Changing a helical minibinder against a (p)ppGpp synthase/hydrolase

A lone tyrosine is the only aromatic residue at this site, among two methionines, several charged side chains and glycine-rich loops. The target is a (p)ppGpp synthase/HD superfamily hydrolase from Hyphomicrobiales, possibly just one domain of it, and the binder has 91 residues.

Target sequence: MTYEAQLKKAIDIATKAHEGQSSKTGGPFIDHVRRVAEHVTGEDETLVAWLHDVVEKGPGWTFERLREEGFSQRVIDAVDAMSKRDGEDYFDFVRRSIESPLARPVKRADLTDNLAQMRQMGGDGGKFAEGLRILGETYPA

Starting binder: DDDDDDDDGELISRLSREELKKVIKYFLRFFRRLAKLYKEYGKNKKIQRYIDDFIDNVEEEIEDGDDERDIARVALHQHRRYLKMIKEAAR

Co-folded model of the target and the binder:
């Protein structure tokens, strides 16, 4: 399957999976996903960005179902790294996700968008800012 | 610049943790009632689903131990948004 076919499929999956879901500012959650995808470079990074919340928030979606759709194990492993596990401490989750080289730029974009959205509403967004601090300490630019 | 117009936002900045928990409870009660109204009387079923999703997100954030002040600010933002939407729908 070509990258263009994979991208179209990832967008279609994310759009349907996030139907009826809200962002922090009250718009469609898919707009958050799109912004994250727009702020990464690379083909696999873009696929991971579109899919990054599909398993966590999309009804009926599993990593095995993503494999059945034809996504590579490399992409699926990065989506898994981006998926918070039941009972996982949020900052342990951030540390785990950024260990994946493929997920790391996607997680940076995700944290950045969440922080911006929270601050737009007048919130501190401190957990997202702390996530970015952990990332920057662990992987200095 | 001048943020005097956001009195509710300034109040949230000053509340204790226990007061913030009460405010979050109030907002959840408001959203649950609003979702029920849109389910029963609303023409657009997607609005009820968006409200339910938001309630679920707030409940998850509470369970995860997120900062109550941030939760309250997000809830306040949505409360204002839905009140505006209701006023516009009323005429």
């Amino acid at each position: 399957m070509t990258y263009e076919a994979q991208l179209k499929k990832a967008i279609d999956i994310a759009t349907k999976a996030h139907e009826g879901q809200s962002s922090k500012t009250g718009g469609p959650f898919i707009d958050h996903v799109r912004r994250v995808a727009e702020h990464v470079t690379g083909e696999d990074e873009t696929l991971v960005a579109w899919l990054h919340d599909v398993v966590e928030k999309g009804p009926g979606w599993t990593f095995e179902r993503l494999r059945e759709e034809g996504f590579s194990q490399r992409v699926i492993d990065a989506v898994d790294a981006m998926s918070k596990r039941d009972g996982e401490d949020y900052f342990d989750f951030v540390r785990r996700s950024i260990e994946s080289p493929l997920a790391r730029p996607v997680k940076r974009a995700d944290l950045t968008d969440n922080l911006a959205q929270m601050r737009q509403m007048g919130g501190d967004g401190g957990k997202f800012a702390e996530g970015l601090r952990i990332l920057g300490e662990t992987y200095p630019a | 610049d001048d943020d005097d117009d956001d009195d509710d936002g300034e109040l949230i900045s000053r509340l204790s943790r226990e007061e913030l928990k009460k405010v979050i409870k109030y907002f959840l009660r408001f959203f649950r009632r609003l979702a029920k109204l849109y389910k029963e009387y609303g023409k657009n079923k997607k609005i009820q689903r968006y409200i339910d999703d938001f309630i679920d997100n707030v409940e998850e954030e509470i369970e995860d131990g997120d900062d109550e002040r941030d939760i309250a600010r997000v809830a306040l933002h949505q409360h204002r948004r839905y009140l505006k939407m209701i006023k516009e729908a009323a005429r």

Computation, not measurement, supplies every structure and every verdict on whether binding rises, falls or holds. All changes are in the binder, and each mutant is made from and compared with the parent, the best design so far.

1. Q: What follows from changing Tyr50 to His in helix 3? A: The mutant is an about equal predicted binder, so the parent stays. Tyrosine lies against target Gly20 and Gln21. The smaller histidine gives up Gln21 but hydrogen-bonds to the Gly20 backbone, perhaps an even trade.

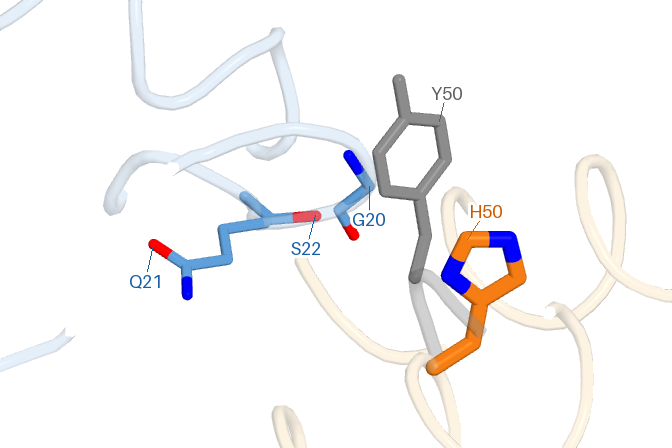
Tyr50 to His beside target Gly20, Gln21 and Ser22, with the old side chain gray, the new one orange and the target blue. Dashes in these pictures mark polar contacts in a single prediction; the text counts only contacts that most of the models share.

2. Q: How do Asp53 to Glu in helix 3 and Asp70 to Glu in helix 4 fare? A: The pair is far inferior by the score and is dropped. Asp53 hydrogen-bonds to the backbone of target Ser22, and Asp70 to that of target Asp124 and Gly125. The mutant cannot be placed reliably. An extra carbon may spoil either fit, even with charge preserved.

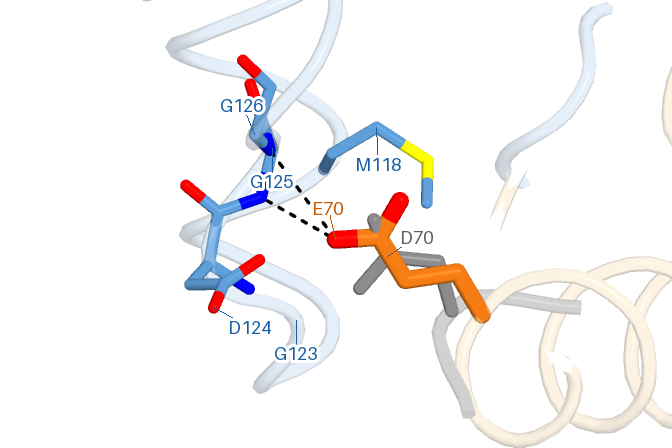
Asp70 to Glu near target Met118, Asp124 and Gly125.

3. Q: What about Asp53 to Ser? A: This is a better predicted binder and becomes the parent. Serine keeps the contact with target Gln21 and the backbone hydrogen bond to target Ser22, and now also nestles against Ser22. A small, neutral hydroxyl probably suits this close approach to the loop.

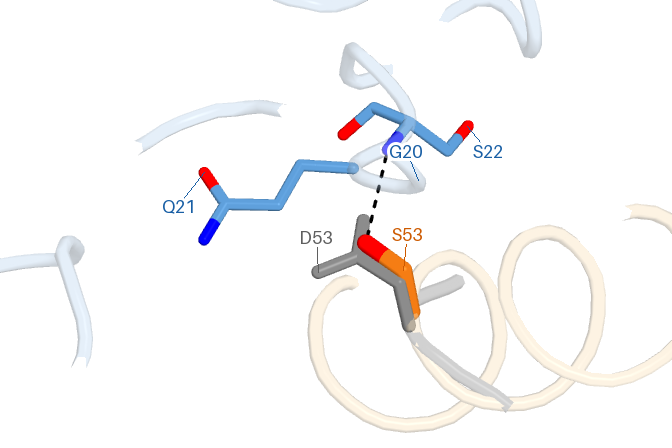
Asp53 to Ser beside target Gly20, Gln21 and Ser22.

4. Q: What comes of Arg73 to Leu with His77 to Tyr, both in helix 4? A: The mutant is superior by the score, and both changes carry forward. Position 73 shifts from target Gly122 and Gly123 to Met121, while tyrosine adds target Thr25 to histidine's Met121 contact. Nonpolar cover for the methionine may help, but binder Arg49 also gains a salt bridge to target Glu19, and neither change can claim sole credit.

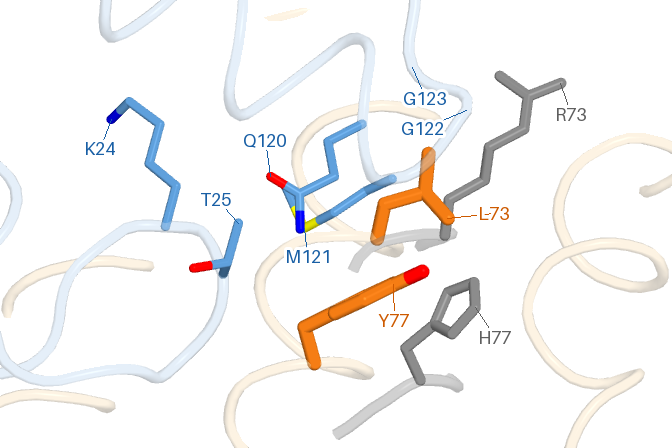
Arg73 to Leu and His77 to Tyr near target Thr25, Met121, Gly122 and Gly123.

5. Q: How does Asp70 to Phe compare? A: It is a far poorer predicted binder and is set aside. Aspartate rests on target Met118 and bonds to the backbone of target Asp124 and Gly125; with phenylalanine, no trustworthy arrangement emerges. The bulky ring cannot make those bonds, which suggests that they anchor the binder.

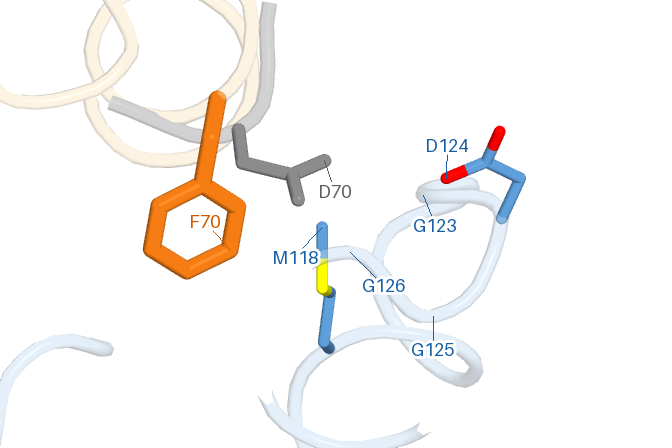
Asp70 to Phe near target Met118, Asp124 and Gly125.

6. Q: Where do Ser53 to Asn and Leu73 to Ala leave the design? A: It is inferior by the score, so the parent stands. Asparagine's backbone hydrogen bond goes to target Gly20 instead of Ser22, and alanine only grazes target Met121, which leucine lay against. Either the shifted bond or the reduced cover could be responsible.

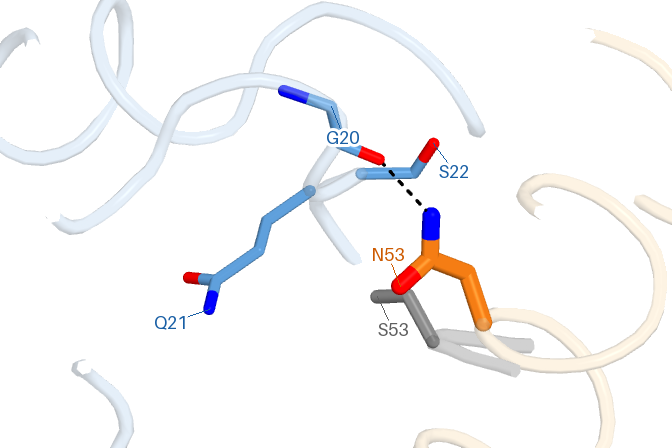
Ser53 to Asn beside target Gly20, Gln21 and Ser22.

7. Q: What happens with Glu60 to Val in helix 3 and Val74 to Leu in helix 4? A: A far poorer predicted binder results, and neither is kept. Glu60 sits near like-charged target Glu56 but pairs with target Lys57; valine makes no lasting contact. Leucine adds target Met121 to the Lys24 and Met118 contacts of Val74. The lost salt bridge or crowding by leucine might outweigh that gain.

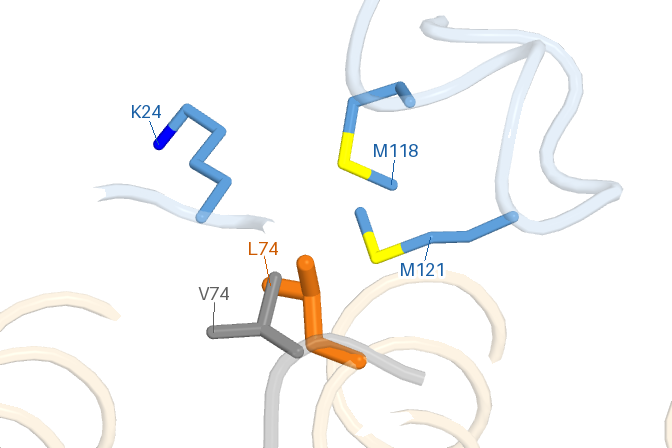
Val74 to Leu among target Lys24, Met118 and Met121.

8. Q: What does Tyr77 to Met do? A: The mutant is level by the score, and tyrosine stays. Methionine lies against target Thr25 and Met121 just as tyrosine does, suggesting that nonpolar bulk matters more here than a ring or hydroxyl.

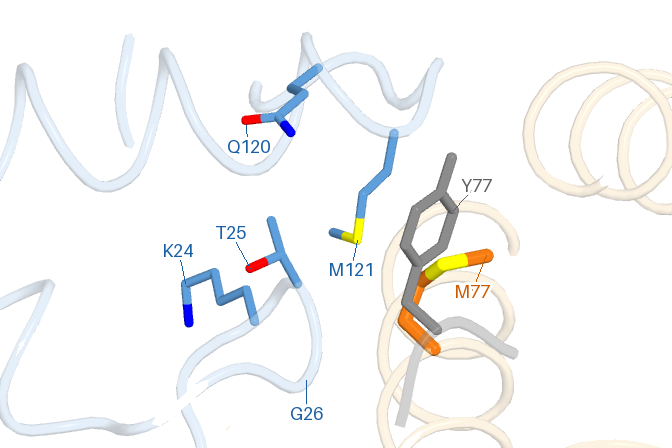
Tyr77 to Met near target Thr25 and Met121.

9. Q: How do Glu60 to Gln and Asp70 to Lys turn out? A: They make a far poorer predicted binder and are discarded. No dependable complex is modelled. Glutamine lacks the charge that pairs with target Lys57, and lysine cannot accept hydrogen bonds from the backbone of target Asp124 and Gly125. Either loss may contribute.

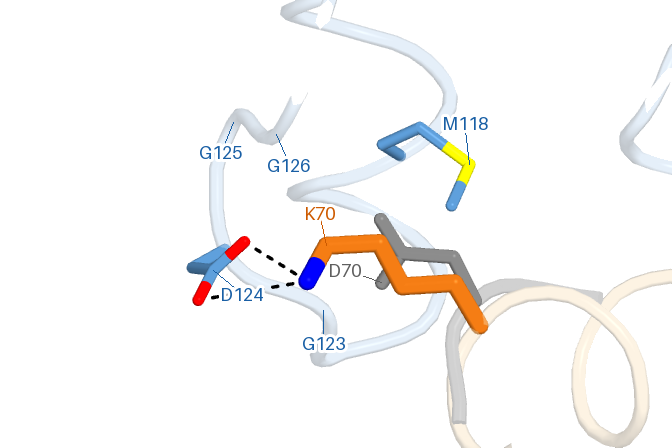
Asp70 to Lys near target Met118, Asp124 and Gly125.

10. Q: What is the effect of Gln78 to Gly in helix 4? A: The mutant is far inferior by the score, so glutamine remains. Its amide hydrogen-bonds to target Ser22 and the backbone of target Ser23, whereas glycine holds no steady contact. Losing those bonds is a likely cause, and glycine may also loosen the helix.

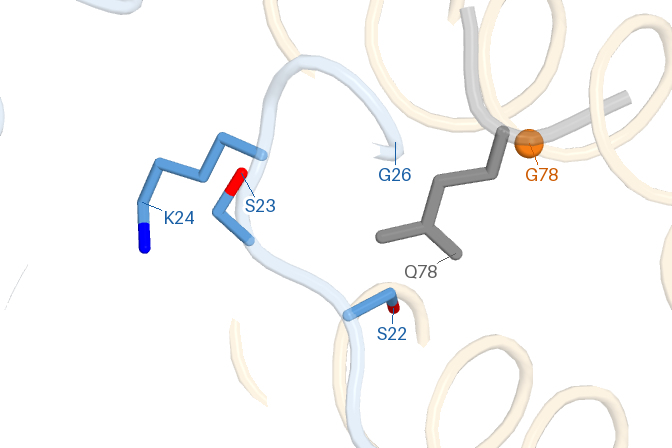
Gln78 to Gly beside target Ser22, Ser23 and Lys24.

11. Q: And Tyr77 to Ile? A: This is a comparable predicted binder, leaving the parent in place. Isoleucine retains the contacts with target Thr25 and Met121, so the patch appears to accept a branched nonpolar side chain too.

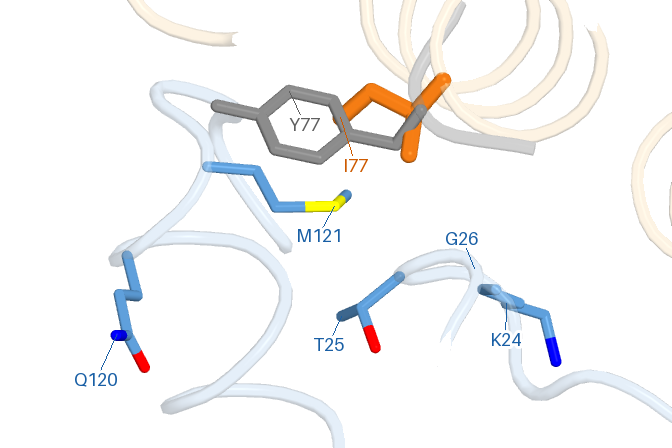
Tyr77 to Ile near target Thr25 and Met121.

12. Q: What follows from Val74 to Asp with Tyr77 to Phe? A: By the score the pair roughly ties with the parent, which is retained. Aspartate gives up valine's contact with target Met118 but forms a salt bridge with target Lys24, possibly in compensation. Phenylalanine still covers target Thr25 and Met121.

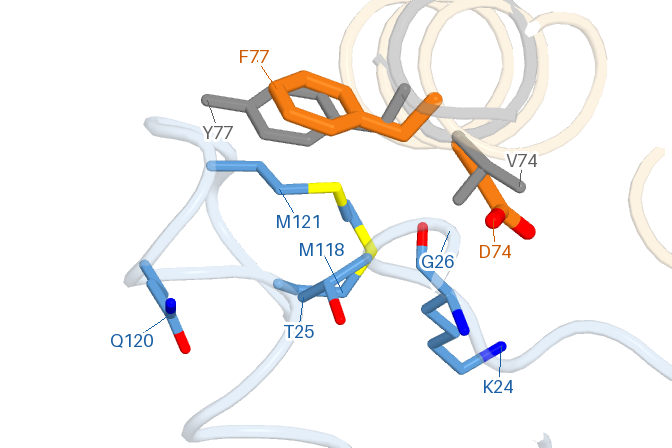
Val74 to Asp and Tyr77 to Phe near target Lys24, Thr25, Met118 and Met121.

13. Q: How does the design respond to Glu60 to Gly and Asp70 to Asn? A: It is a poorer predicted binder, and both are dropped. Glycine forfeits the salt bridge to target Lys57. Asparagine keeps the contact with target Met118 and the backbone bond to target Asp124, and adds another bond to Asp124, but loses the one to target Gly125. Its aspartate-like shape may preserve the docking, though the cost cannot be divided between the changes.

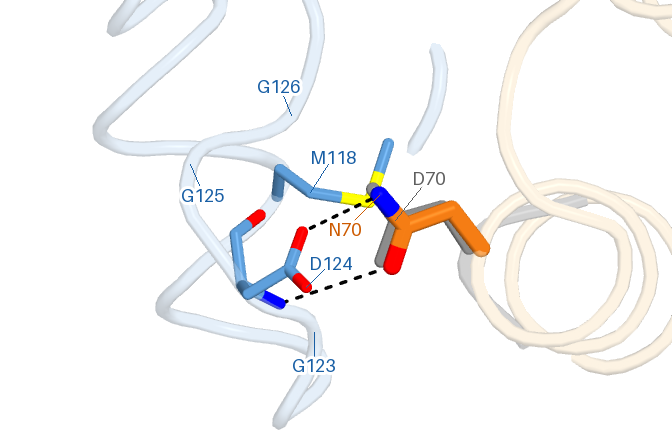
Asp70 to Asn near target Met118, Asp124 and Gly125.

14. Q: What about Ser53 to Ala with Tyr77 to Asp? A: The mutant is far inferior by the score and goes no further. Alanine loses serine's hold on target Gln21 and Ser22, and aspartate merely brushes target Thr25 and Met121. The missing hydroxyl and a short, charged group facing methionine are both plausible causes.

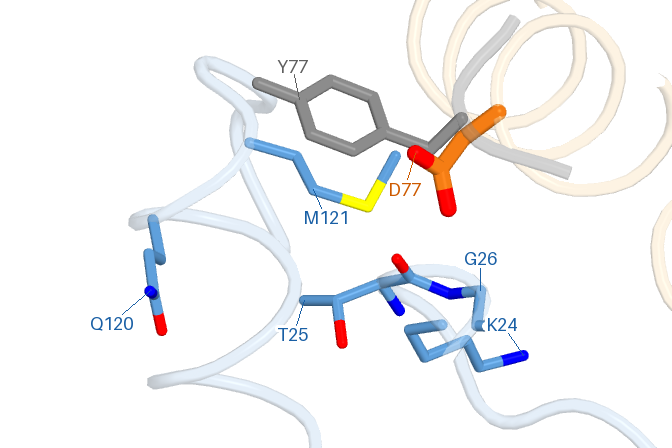
Tyr77 to Asp near target Thr25, Gly26 and Met121.

15. Q: What comes of Glu63 to Phe and Asp64 to Met in helix 3? A: This far poorer predicted binder leaves the parent unchanged. Glu63 only skims target Gly87, and phenylalanine finds no stable partner. Asp64 forms salt bridges with target Lys84 and Lys127, while methionine scarcely reaches Lys84. Removing two acids near these lysines probably accounts for the drop.

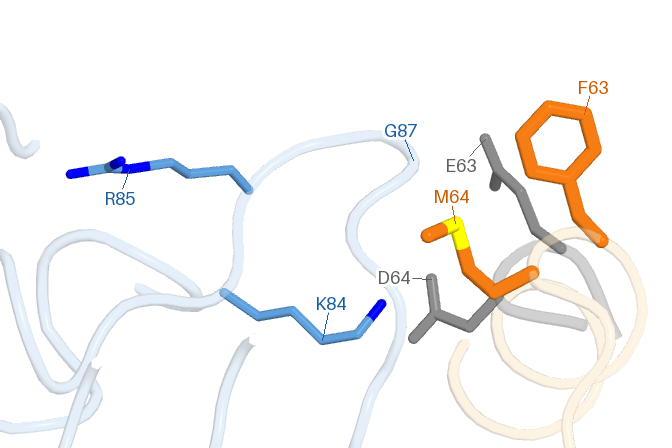
Glu63 to Phe and Asp64 to Met near target Lys84, Arg85 and Gly87, with the old binder laid onto the new pose.

16. Q: How do Asp70 to Leu and Leu73 to Met compare? A: Together they are far inferior by the score, and neither is adopted. The binder's position becomes uncertain, leaving the parent's Leu73 contact with target Met121 without a counterpart to compare. Leucine at 70 cannot bond to the backbone of target Asp124 and Gly125, a likely problem, though the methionine's share is unknown.

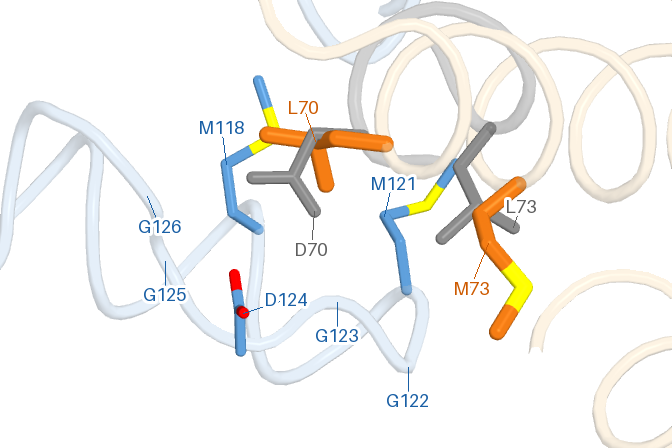
Asp70 to Leu and Leu73 to Met near target Met118, Met121, Asp124 and Gly125.

17. Q: What happens with Asp56 to Lys in helix 3 and Arg81 to Gly in helix 4? A: The mutant is a better predicted binder and becomes the parent. Neither residue at 56 touches the target consistently, and glycine keeps only a trace of arginine's contact with target Gly26. Elsewhere, binder Asp70 gains target Gly123 and binder Leu73 loses target Met121. These contacts do not explain the improvement.

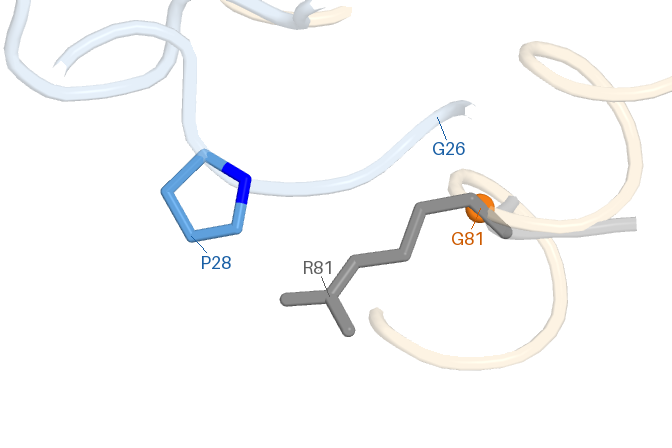
Arg81 to Gly near target Gly26 and Pro28.

The best design overall is mutant 17, which carries Ser53, Lys56, Leu73, Tyr77 and Gly81. It is a far better predicted binder than the start, with a confidently modelled interface.

Final binder: DDDDDDDDGELISRLSREELKKVIKYFLRFFRRLAKLYKEYGKNKKIQRYIDSFIKNVEEEIEDGDDERDIALVALYQHRGYLKMIKEAAR

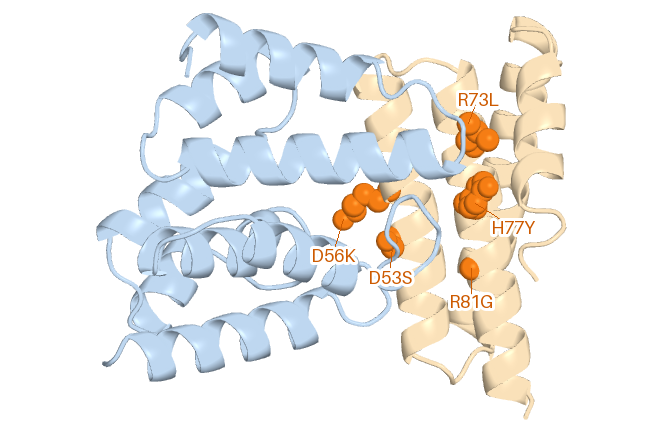
The whole final complex, with the target pale blue, the binder pale orange and side chains that differ from the start as orange spheres.

The predictions favor short or precisely placed polar groups against this target's loops. Binder Asp70 bonds to the backbone of target Asp124 and Gly125, while binder Ser53 and Gln78 hold target Ser22, with Gln78 also reaching Ser23. Binder position 77 suits a sizeable, largely nonpolar side chain against target Thr25 and Met121: Tyr, Met and Ile fare alike. Position 74 takes valine or, at least alongside Phe77, aspartate.

Charge pairing completes the modelled interface. Binder Glu60 meets target Lys57, binder Asp64 meets target Lys84 and Lys127, and binder Arg49 meets target Glu19. Binder Glu61 and Asp66, never varied, pair with target Lys24 and Lys127 respectively.

Above all, the predictions argue against a bulky nonpolar residue at binder position 70 or glycine at 78. They also disfavor any other replacement tried for Asp70 or Ser53, removing the acids at 60 and 64, and aspartate at 77, although that evidence comes from paired changes.